Sequence variants of a nanobody against an Acetobacteraceae VRR-NUC domain-containing protein

Target sequence: MSHEEDRLHTHIWRALQILLPDDVVAWSNENRRNGQREGARRKARGCIAGVPDMQFTHAGRTLYVEIKTPTGTVSKEQRALHKRLKVSGASVAVCRSLDDVISFLSREGISLRGEVMA

Starting nanobody (VHH) sequence: DVQLVESGGGLVQPGGSLRLSCAASGRTLNSLDVGWFRQAPGKEREFIGAILRGEIFIYYAVSEKGRFTISRDNSKNTLYLQMNSLRPEDTAVYYCAARGPGGERFYIENFDYWGQGTLVTVSS

The two are predicted to dock like this:
Amino acid sequence: MSHEEDRLHTHIWRALQILLPDDVVAWSNENRRNGQREGARRKARGCIAGVPDMQFTHAGRTLYVEIKTPTGTVSKEQRALHKRLKVSGASVAVCRSLDDVISFLSREGISLRGEVMA
Amino acid sequence: DVQLVESGGGLVQPGGSLRLSCAASGRTLNSLDVGWFRQAPGKEREFIGAILRGEIFIYYAVSEKGRFTISRDNSKNTLYLQMNSLRPEDTAVYYCAARGPGGERFYIENFDYWGQGTLVTVSS
């Protein structure tokens, strides 16, 4: 994850702590280690490559958000997992800004607590 | 180590305007998540809006729909709440609150510093 992507992720997460209503539970998924040995250990414990950056539970459904910079690419692994998640009944979006996330959550029926103004 | 003092409350007629001030000491407001809350008699304290540490964006509760404007003057270490088109249901004690930046939900129990409150009464 680039520094720019990490800053975007953090910005979005902090805004969501204001905007998310009480009937949504959300968290970030972290993917930290590299190297073959650590990768194998994480796989053995059930960690999956390509898990979207943020996860939301609302009304019995799961929503996922993958954070990318405006120029960031979605990997083959990510696209494959996103497809499987959608087939399993989850909603998945690739978001490149806070506005993208707000739009996605609203389309999925989540009524946000507030509005953002400059 | 942060003290917040609200001022500017008072009696106002419906349709009127008031500007509340929250003067901070001890730390700069720009280093804190800061916001406004209010509590009407017999009701739970409710979120009005906030500015997060180091940001220029302002977050407002949907219920206030453009009637209220929050601003921060870093040179005076003061947070403001401009209230327009006031209604009797806006009668409440208005609180300035602050917390250190974190990942926690924006709930009342997650704020460490509170002002004493300033009463706004909108008479019909």

The site on this VRR-NUC domain-containing protein comprised a helical face from His11 to Leu19, the following loop to Val24, and a C-terminal segment from Leu112 to Ala118 containing a short strand. In the starting model, the nanobody's CDR1 and CDR2 met the helix, CDR3 reached both helix and loop, and binder residues 58 to 62 ran alongside the strand. All structures and binding effects were computed predictions, and experiments might show otherwise.

Numbering is sequential along each chain rather than by an antibody scheme, and residues below are the binder's unless assigned to the target. Each variant was compared with the parent sequence, meaning the best design up to that point.

Gly102→Trp + Gly103→Tyr likely made the nanobody a far looser binder, and the pair was not kept. These CDR3 glycines had lain at the edge of the helix, Gly102 grazing target Arg14 and Gly103 grazing target Trp13 and Gln17. The variant could not be placed reliably. Two aromatic rings may have crowded the helix or denied the loop a conformation that needed glycine.

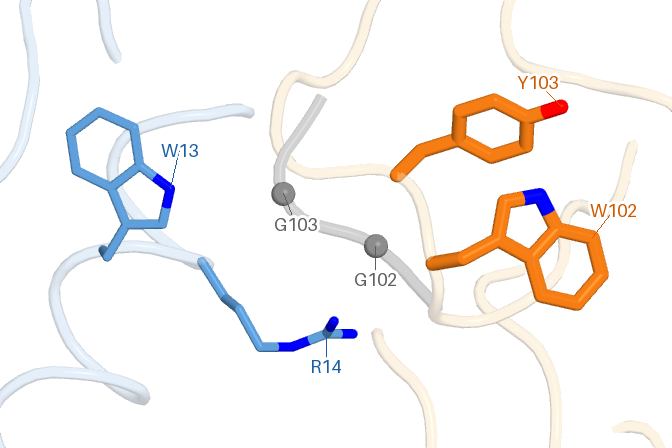
Gly102→Trp + Gly103→Tyr laid onto the parent's pose near target Trp13 and Arg14, with old side chains gray, new ones orange and target residues blue. Throughout, dashed lines are the polar contacts of just the one model drawn; the text goes by what most predictions agree on, which may be fewer bonds.

The Phe106→Met variant's engagement with the target likely faded sharply, and it was set aside. In CDR3, Phe106 had rested against target Ile18 and shared a backbone hydrogen bond with target Gln17. Methionine gave no dependable pose although it offers the same backbone groups, suggesting that the rigid ring helped seat this part of the loop.

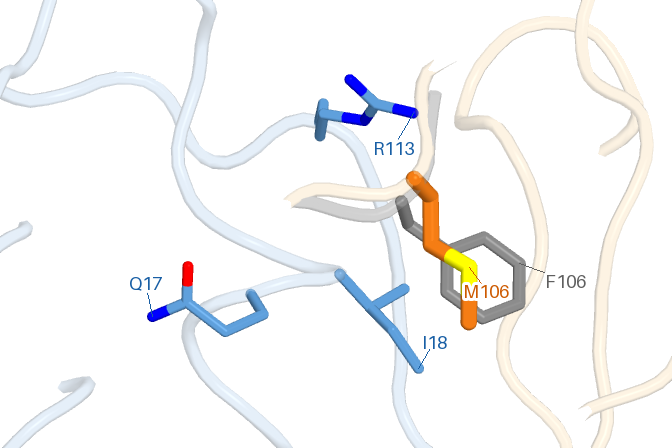
Phe106→Met beside target Gln17, Ile18 and Arg113.

Carrying Asp33→Glu + Arg53→Glu, the modelled complex appeared about as stable as that of the parent sequence, which was retained. Asp33 in CDR1 had formed a salt bridge with target Arg14, whereas Glu33 hardly reached it. In CDR2, Glu53 formed such a bridge where Arg53 had made only marginal contact. One ion pair seemed to have replaced the other.

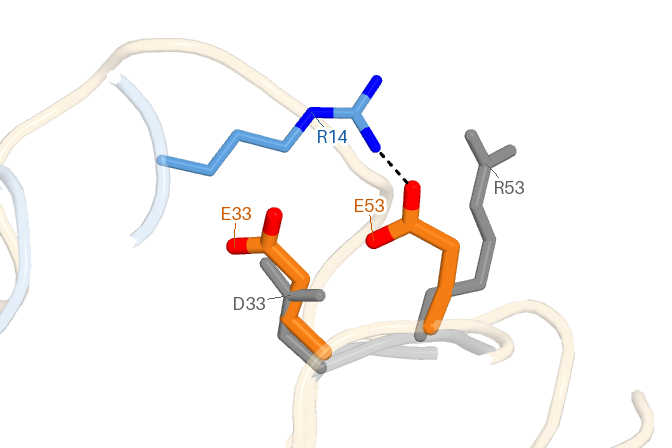
Asp33→Glu + Arg53→Glu around target Arg14.

With Leu52→Tyr, the binder was predicted to attach far less firmly, so leucine stayed. Leu52 in CDR2 had nestled against target Arg14 and Ile18, a helical turn apart, and no credible complex emerged with tyrosine. The larger, hydroxyl-bearing ring probably fitted poorly into a space suited to a compact aliphatic side chain.

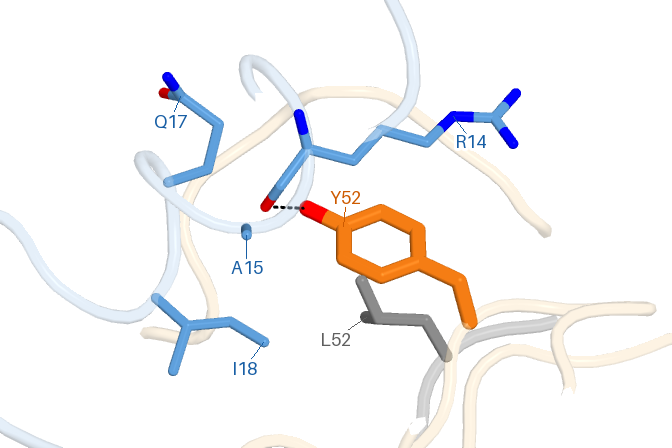
Leu52→Tyr facing target Arg14, Ala15, Gln17 and Ile18.

Glu104→Gly + Ile108→Pro likely produced a much looser binder and was discarded. Within CDR3, Glu104 had only brushed target Gln17 and Ile108 had made no lasting contact, so lost contacts did not explain why the variant lacked a reliable pose. Glycine frees a backbone and proline restricts it, and either could have reshaped the loop.

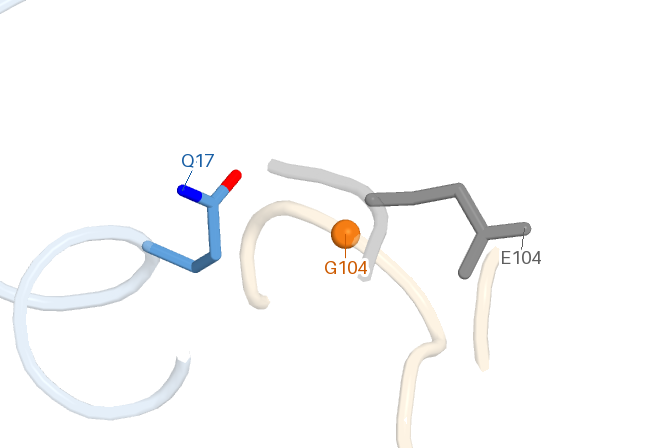
Glu104→Gly near target Gln17.

With Asp33→Glu alone, engagement with the target likely fell steeply, and aspartate was kept. The salt bridge from Asp33 to target Arg14 gave way to a complex of uncertain geometry. Because the charge was unchanged, the extra methylene presumably misplaced the carboxylate. The comparison also implied that Glu53 had compensated for this mutation in the earlier pair.

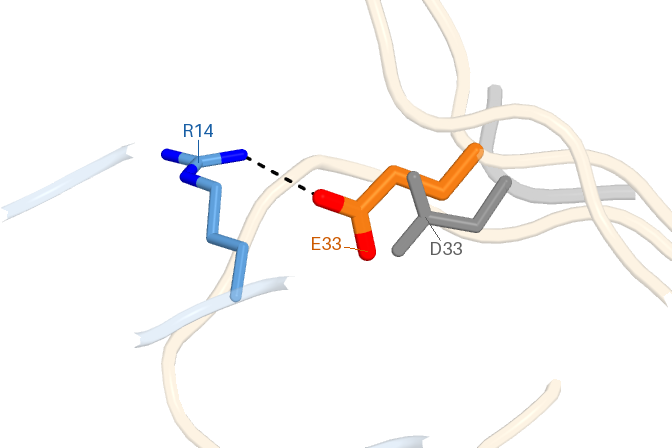
Asp33→Glu opposite target Arg14.

Carrying Phe57→Leu + Arg105→His, the predicted complex appeared far less stable, and neither mutation was adopted. Phe57 in CDR2 had touched target His11, Val116 and Ala118. Arg105 in CDR3 had lain along target Gln17 and Leu20 and hydrogen-bonded to the backbone of target Pro21 and Val24. The variant had no trustworthy pose. Histidine was plausibly too short for those bonds, although the two effects were not separated.

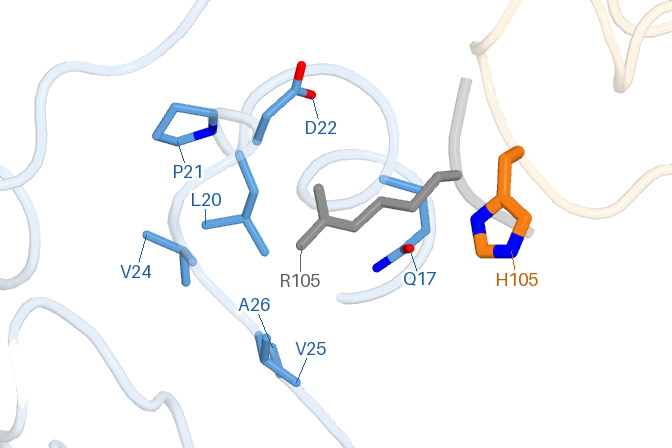
Arg105→His laid onto the parent's pose among target Gln17, Leu20, Pro21 and Val24.

With Glu55→His + Arg105→Leu, the binder was expected to attach much less firmly, and the parent sequence stood. Glu55 in CDR2 had merely skimmed target His11, while Arg105 had bonded to the target loop. No convincing arrangement was found for the variant. A leucine side chain cannot donate hydrogen bonds, which made position 105 the likelier cause without clearing position 55.

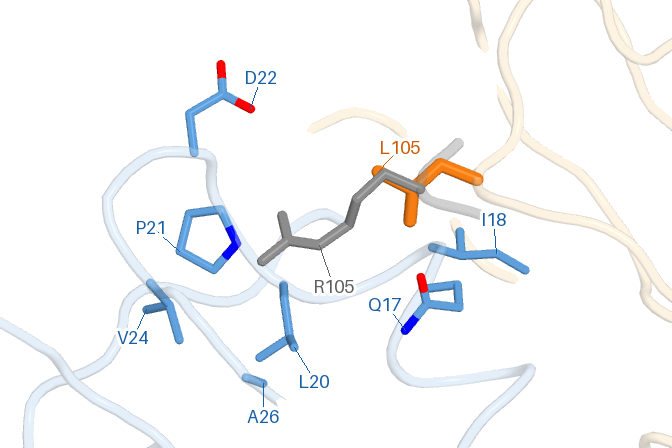
Arg105→Leu with target Gln17, Leu20, Pro21 and Val24.

Leu52→Pro + Ile58→Thr likely loosened binding greatly, and the combination was dropped. In CDR2, Leu52 had covered target Arg14 and Ile18, and Ile58 had paired its backbone with that of target Met117. The variant's position on the target was unresolved. Proline could have reduced the packing or distorted CDR2, but this pair alone could not assign the loss.

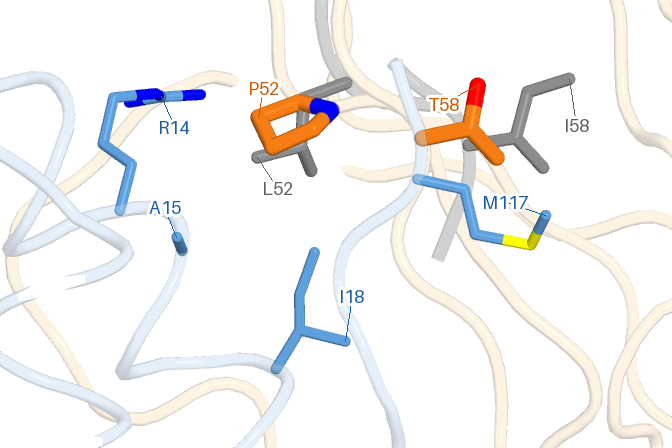
Leu52→Pro + Ile58→Thr with target Arg14, Ala15, Ile18 and Met117.

The Leu52→Asn + Phe106→Leu variant's engagement likely weakened severely, and it was not pursued. Both original residues had pressed on target Ile18, one from CDR2 and one from CDR3, and their replacements yielded no reliable pose. A polar amide at one position and a smaller side chain at the other may have left that hydrophobic residue poorly covered.

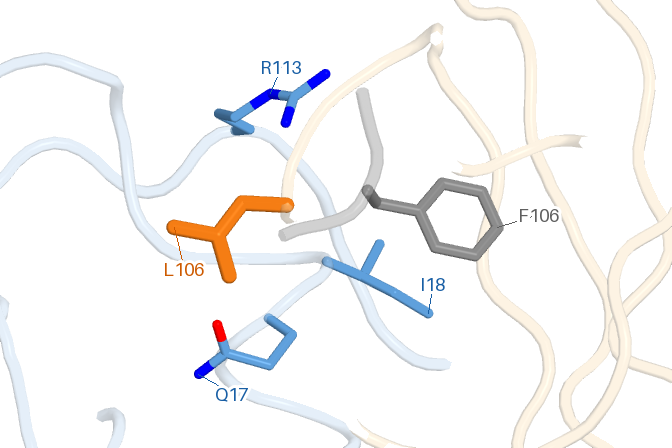
Phe106→Leu laid onto the parent's pose beside target Gln17, Ile18 and Arg113.

Carrying Ile58→Thr alone, the modelled complex appeared more stable, and this variant became the parent sequence. Thr58 preserved the backbone pairing with target Met117 and added a side-chain hydrogen bond to that residue's backbone. Elsewhere, Tyr107 gained packing against target Asp22. Threonine may have suited the strand edge by keeping isoleucine's β-branching while supplying a hydroxyl. The result pointed to Pro52 as the liability in the earlier pair.

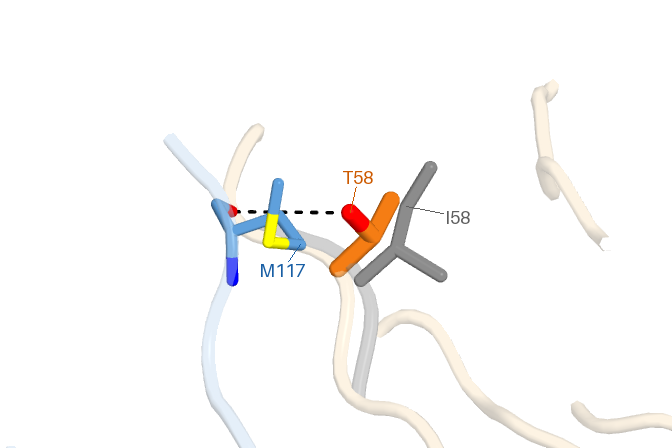
Ile58→Thr alongside target Met117.

With Arg105→Ser, the binder was predicted to attach less firmly, and arginine was retained. Arg105 had stretched across target Gln17 and Leu20, bonding to the target backbone at Leu20, Pro21 and Val24. The variant adopted a different pose, with Ser105 against target Asp100. This single mutation supported the view that arginine's reach and hydrogen-bond donors anchored CDR3.

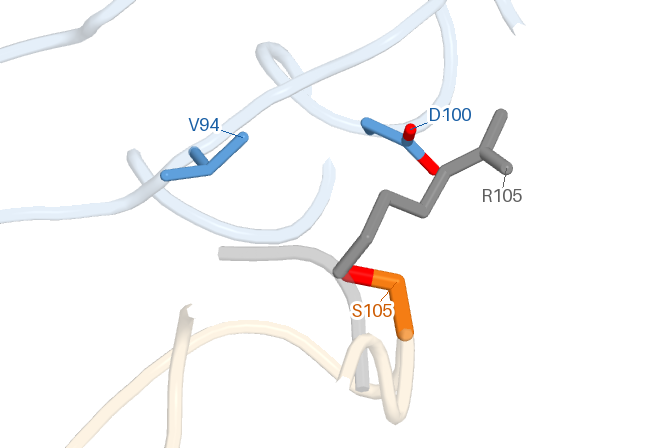
Arg105→Ser near target Val94 and Asp100, with the parent laid onto the variant's pose.

Gly102→Ser + Ile108→Ala likely made a tighter binder, and both were carried forward. Ser102, like glycine, only grazed target Arg14, and position 108 still had no persistent contact. Phe106 gained a backbone hydrogen bond to target Arg113, but Tyr107 lost its packing on target Asp22, and Arg53 exchanged a backbone hydrogen bond to target Arg14 for a close approach of like charges. These mixed changes did not clearly explain the gain, which may have reflected a subtle adjustment of CDR3.

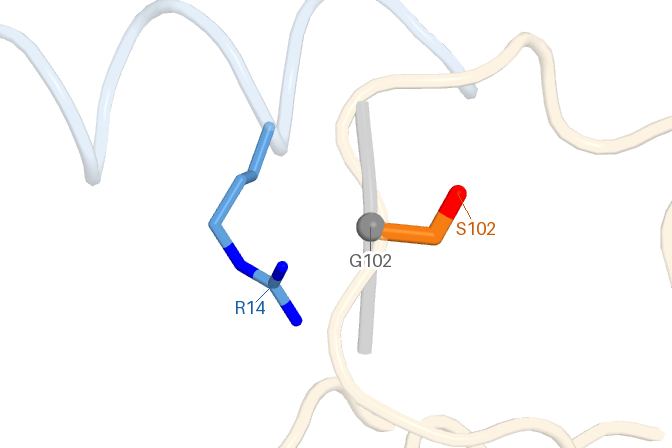
Gly102→Ser next to target Arg14.

The Ser102→Trp variant's engagement likely faded sharply, so serine remained. Trp102 lost even the light contact with target Arg14. Hydrogen bonds also disappeared between Gly103 and target Trp13, Arg105 and target Leu20, and Phe106 and target Arg113. The bulky indole seemed to disturb the surrounding loop, consistent with the earlier variant containing Trp102.

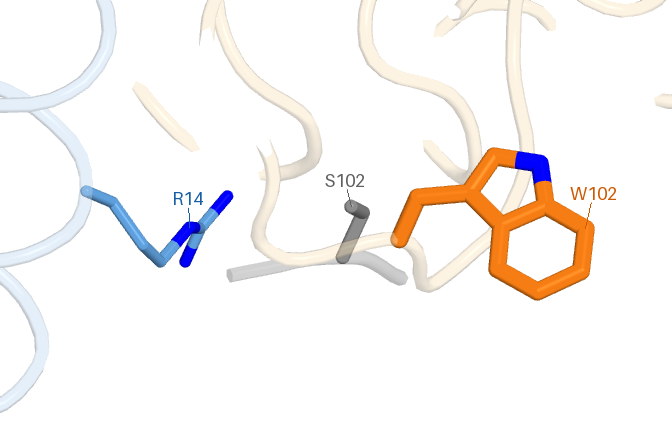
Ser102→Trp shown with target Arg14.

Carrying Arg53→Ala + Phe57→Pro, the computed complex appeared more stable, and both mutations entered the parent sequence. Ala53 made minimal contact with target Arg14 and removed the positive charge beside it. Pro57 only skimmed target Val116, Met117 and Ala118, giving up phenylalanine's packing, while Tyr59 gained contact with target Leu19. Relief of repulsion and a stiffer CDR2 were both plausible causes, and neither was tested alone.

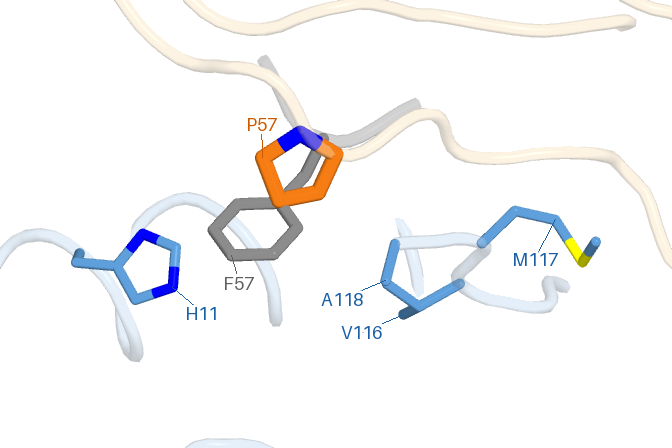
Phe57→Pro amid target His11, Val116, Met117 and Ala118.

With Tyr107→Phe, the binder was expected to attach about as firmly as before, and tyrosine was kept. This CDR3 residue traded a hydrogen bond to target Asp22 for packing on it, and still lay against target Arg113. Phe47 gained contact with target Arg113, and Arg105 a hydrogen bond to the backbone of target Gln17. The hydroxyl seemed dispensable, perhaps because these contacts offset its loss.

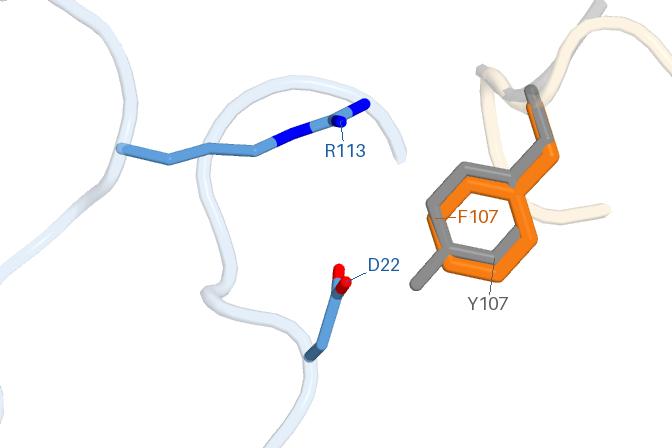
Tyr107→Phe beside target Asp22 and Arg113.

Leu52→Pro + Glu55→Asp likely gave a far looser binder and was rejected. Pro52 still touched target Arg14 and Ile18, but the shorter Asp55 lost the hydrogen bond that Glu55 now made to target His11. Contacts also lapsed between Tyr59 and target Leu19, Val62 and target Gly114, and Arg105 and the backbone of target Leu20. New ones, from Thr69 to target Met117 and from Arg105 and Phe106 to target Gln17, apparently did not compensate. Proline may have shifted CDR2, although Asp55 could have contributed.

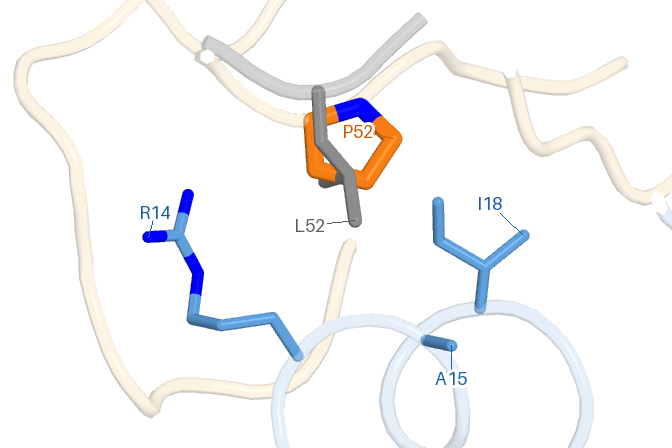
Leu52→Pro facing target Arg14, Ala15 and Ile18.

The Thr58→Lys variant's engagement likely remained steady, and threonine stayed. Both residues paired with target Met117 through the backbone, and the extra threonine hydrogen bond was no longer evident in the parent. The earlier gain over isoleucine may therefore have owed more to polarity than to a particular hydroxyl or to branching.

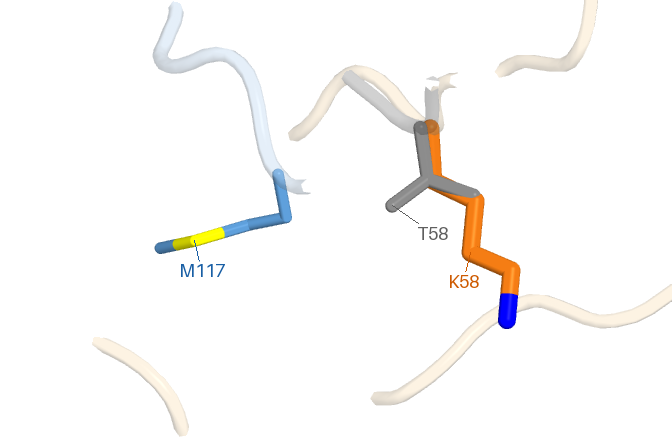
Thr58→Lys alongside target Met117.

The best design overall carried Arg53→Ala + Phe57→Pro + Ile58→Thr + Gly102→Ser + Ile108→Ala. It was predicted to bind far better than the starting nanobody, and its interface was modelled with confidence.

Final sequence: DVQLVESGGGLVQPGGSLRLSCAASGRTLNSLDVGWFRQAPGKEREFIGAILAGEIPTYYAVSEKGRFTISRDNSKNTLYLQMNSLRPEDTAVYYCAARGPSGERFYAENFDYWGQGTLVTVSS

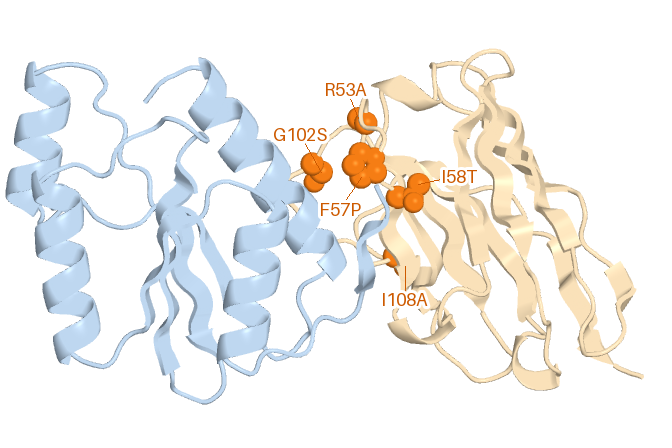
The whole final complex, with the target pale blue, the binder pale orange and side chains that differ from the start as orange spheres.

Taken together, the predictions favored a binder that covered target Ile18 with well-fitted hydrophobic side chains, namely Leu52 and Phe106, flanked by Phe47 and Tyr59. They favored an accurately placed carboxylate opposite target Arg14, supplied by Asp33, and possibly the absence of a positive charge at position 53. The target loop was best served by the reach and hydrogen-bond donors of Arg105, with either tyrosine or phenylalanine at 107. Along the C-terminal segment, the backbones of Thr58, Tyr60 and Val62 bonded to target Met117, Glu115 and Arg113, respectively, and a polar side chain was preferred at 58. Glu55 added a hydrogen bond to target His11, while the small Ser102 and Gly103 brought their backbones against the helix.

The predictions disfavored tryptophan at 102, tyrosine or proline at 52, methionine at 106, shorter side chains at 105, and glutamate at 33 without a compensating acid nearby. The combination of Gly104 and Pro108 also fared poorly, suggesting that the shape of CDR3 mattered even at positions with little or no contact with the target.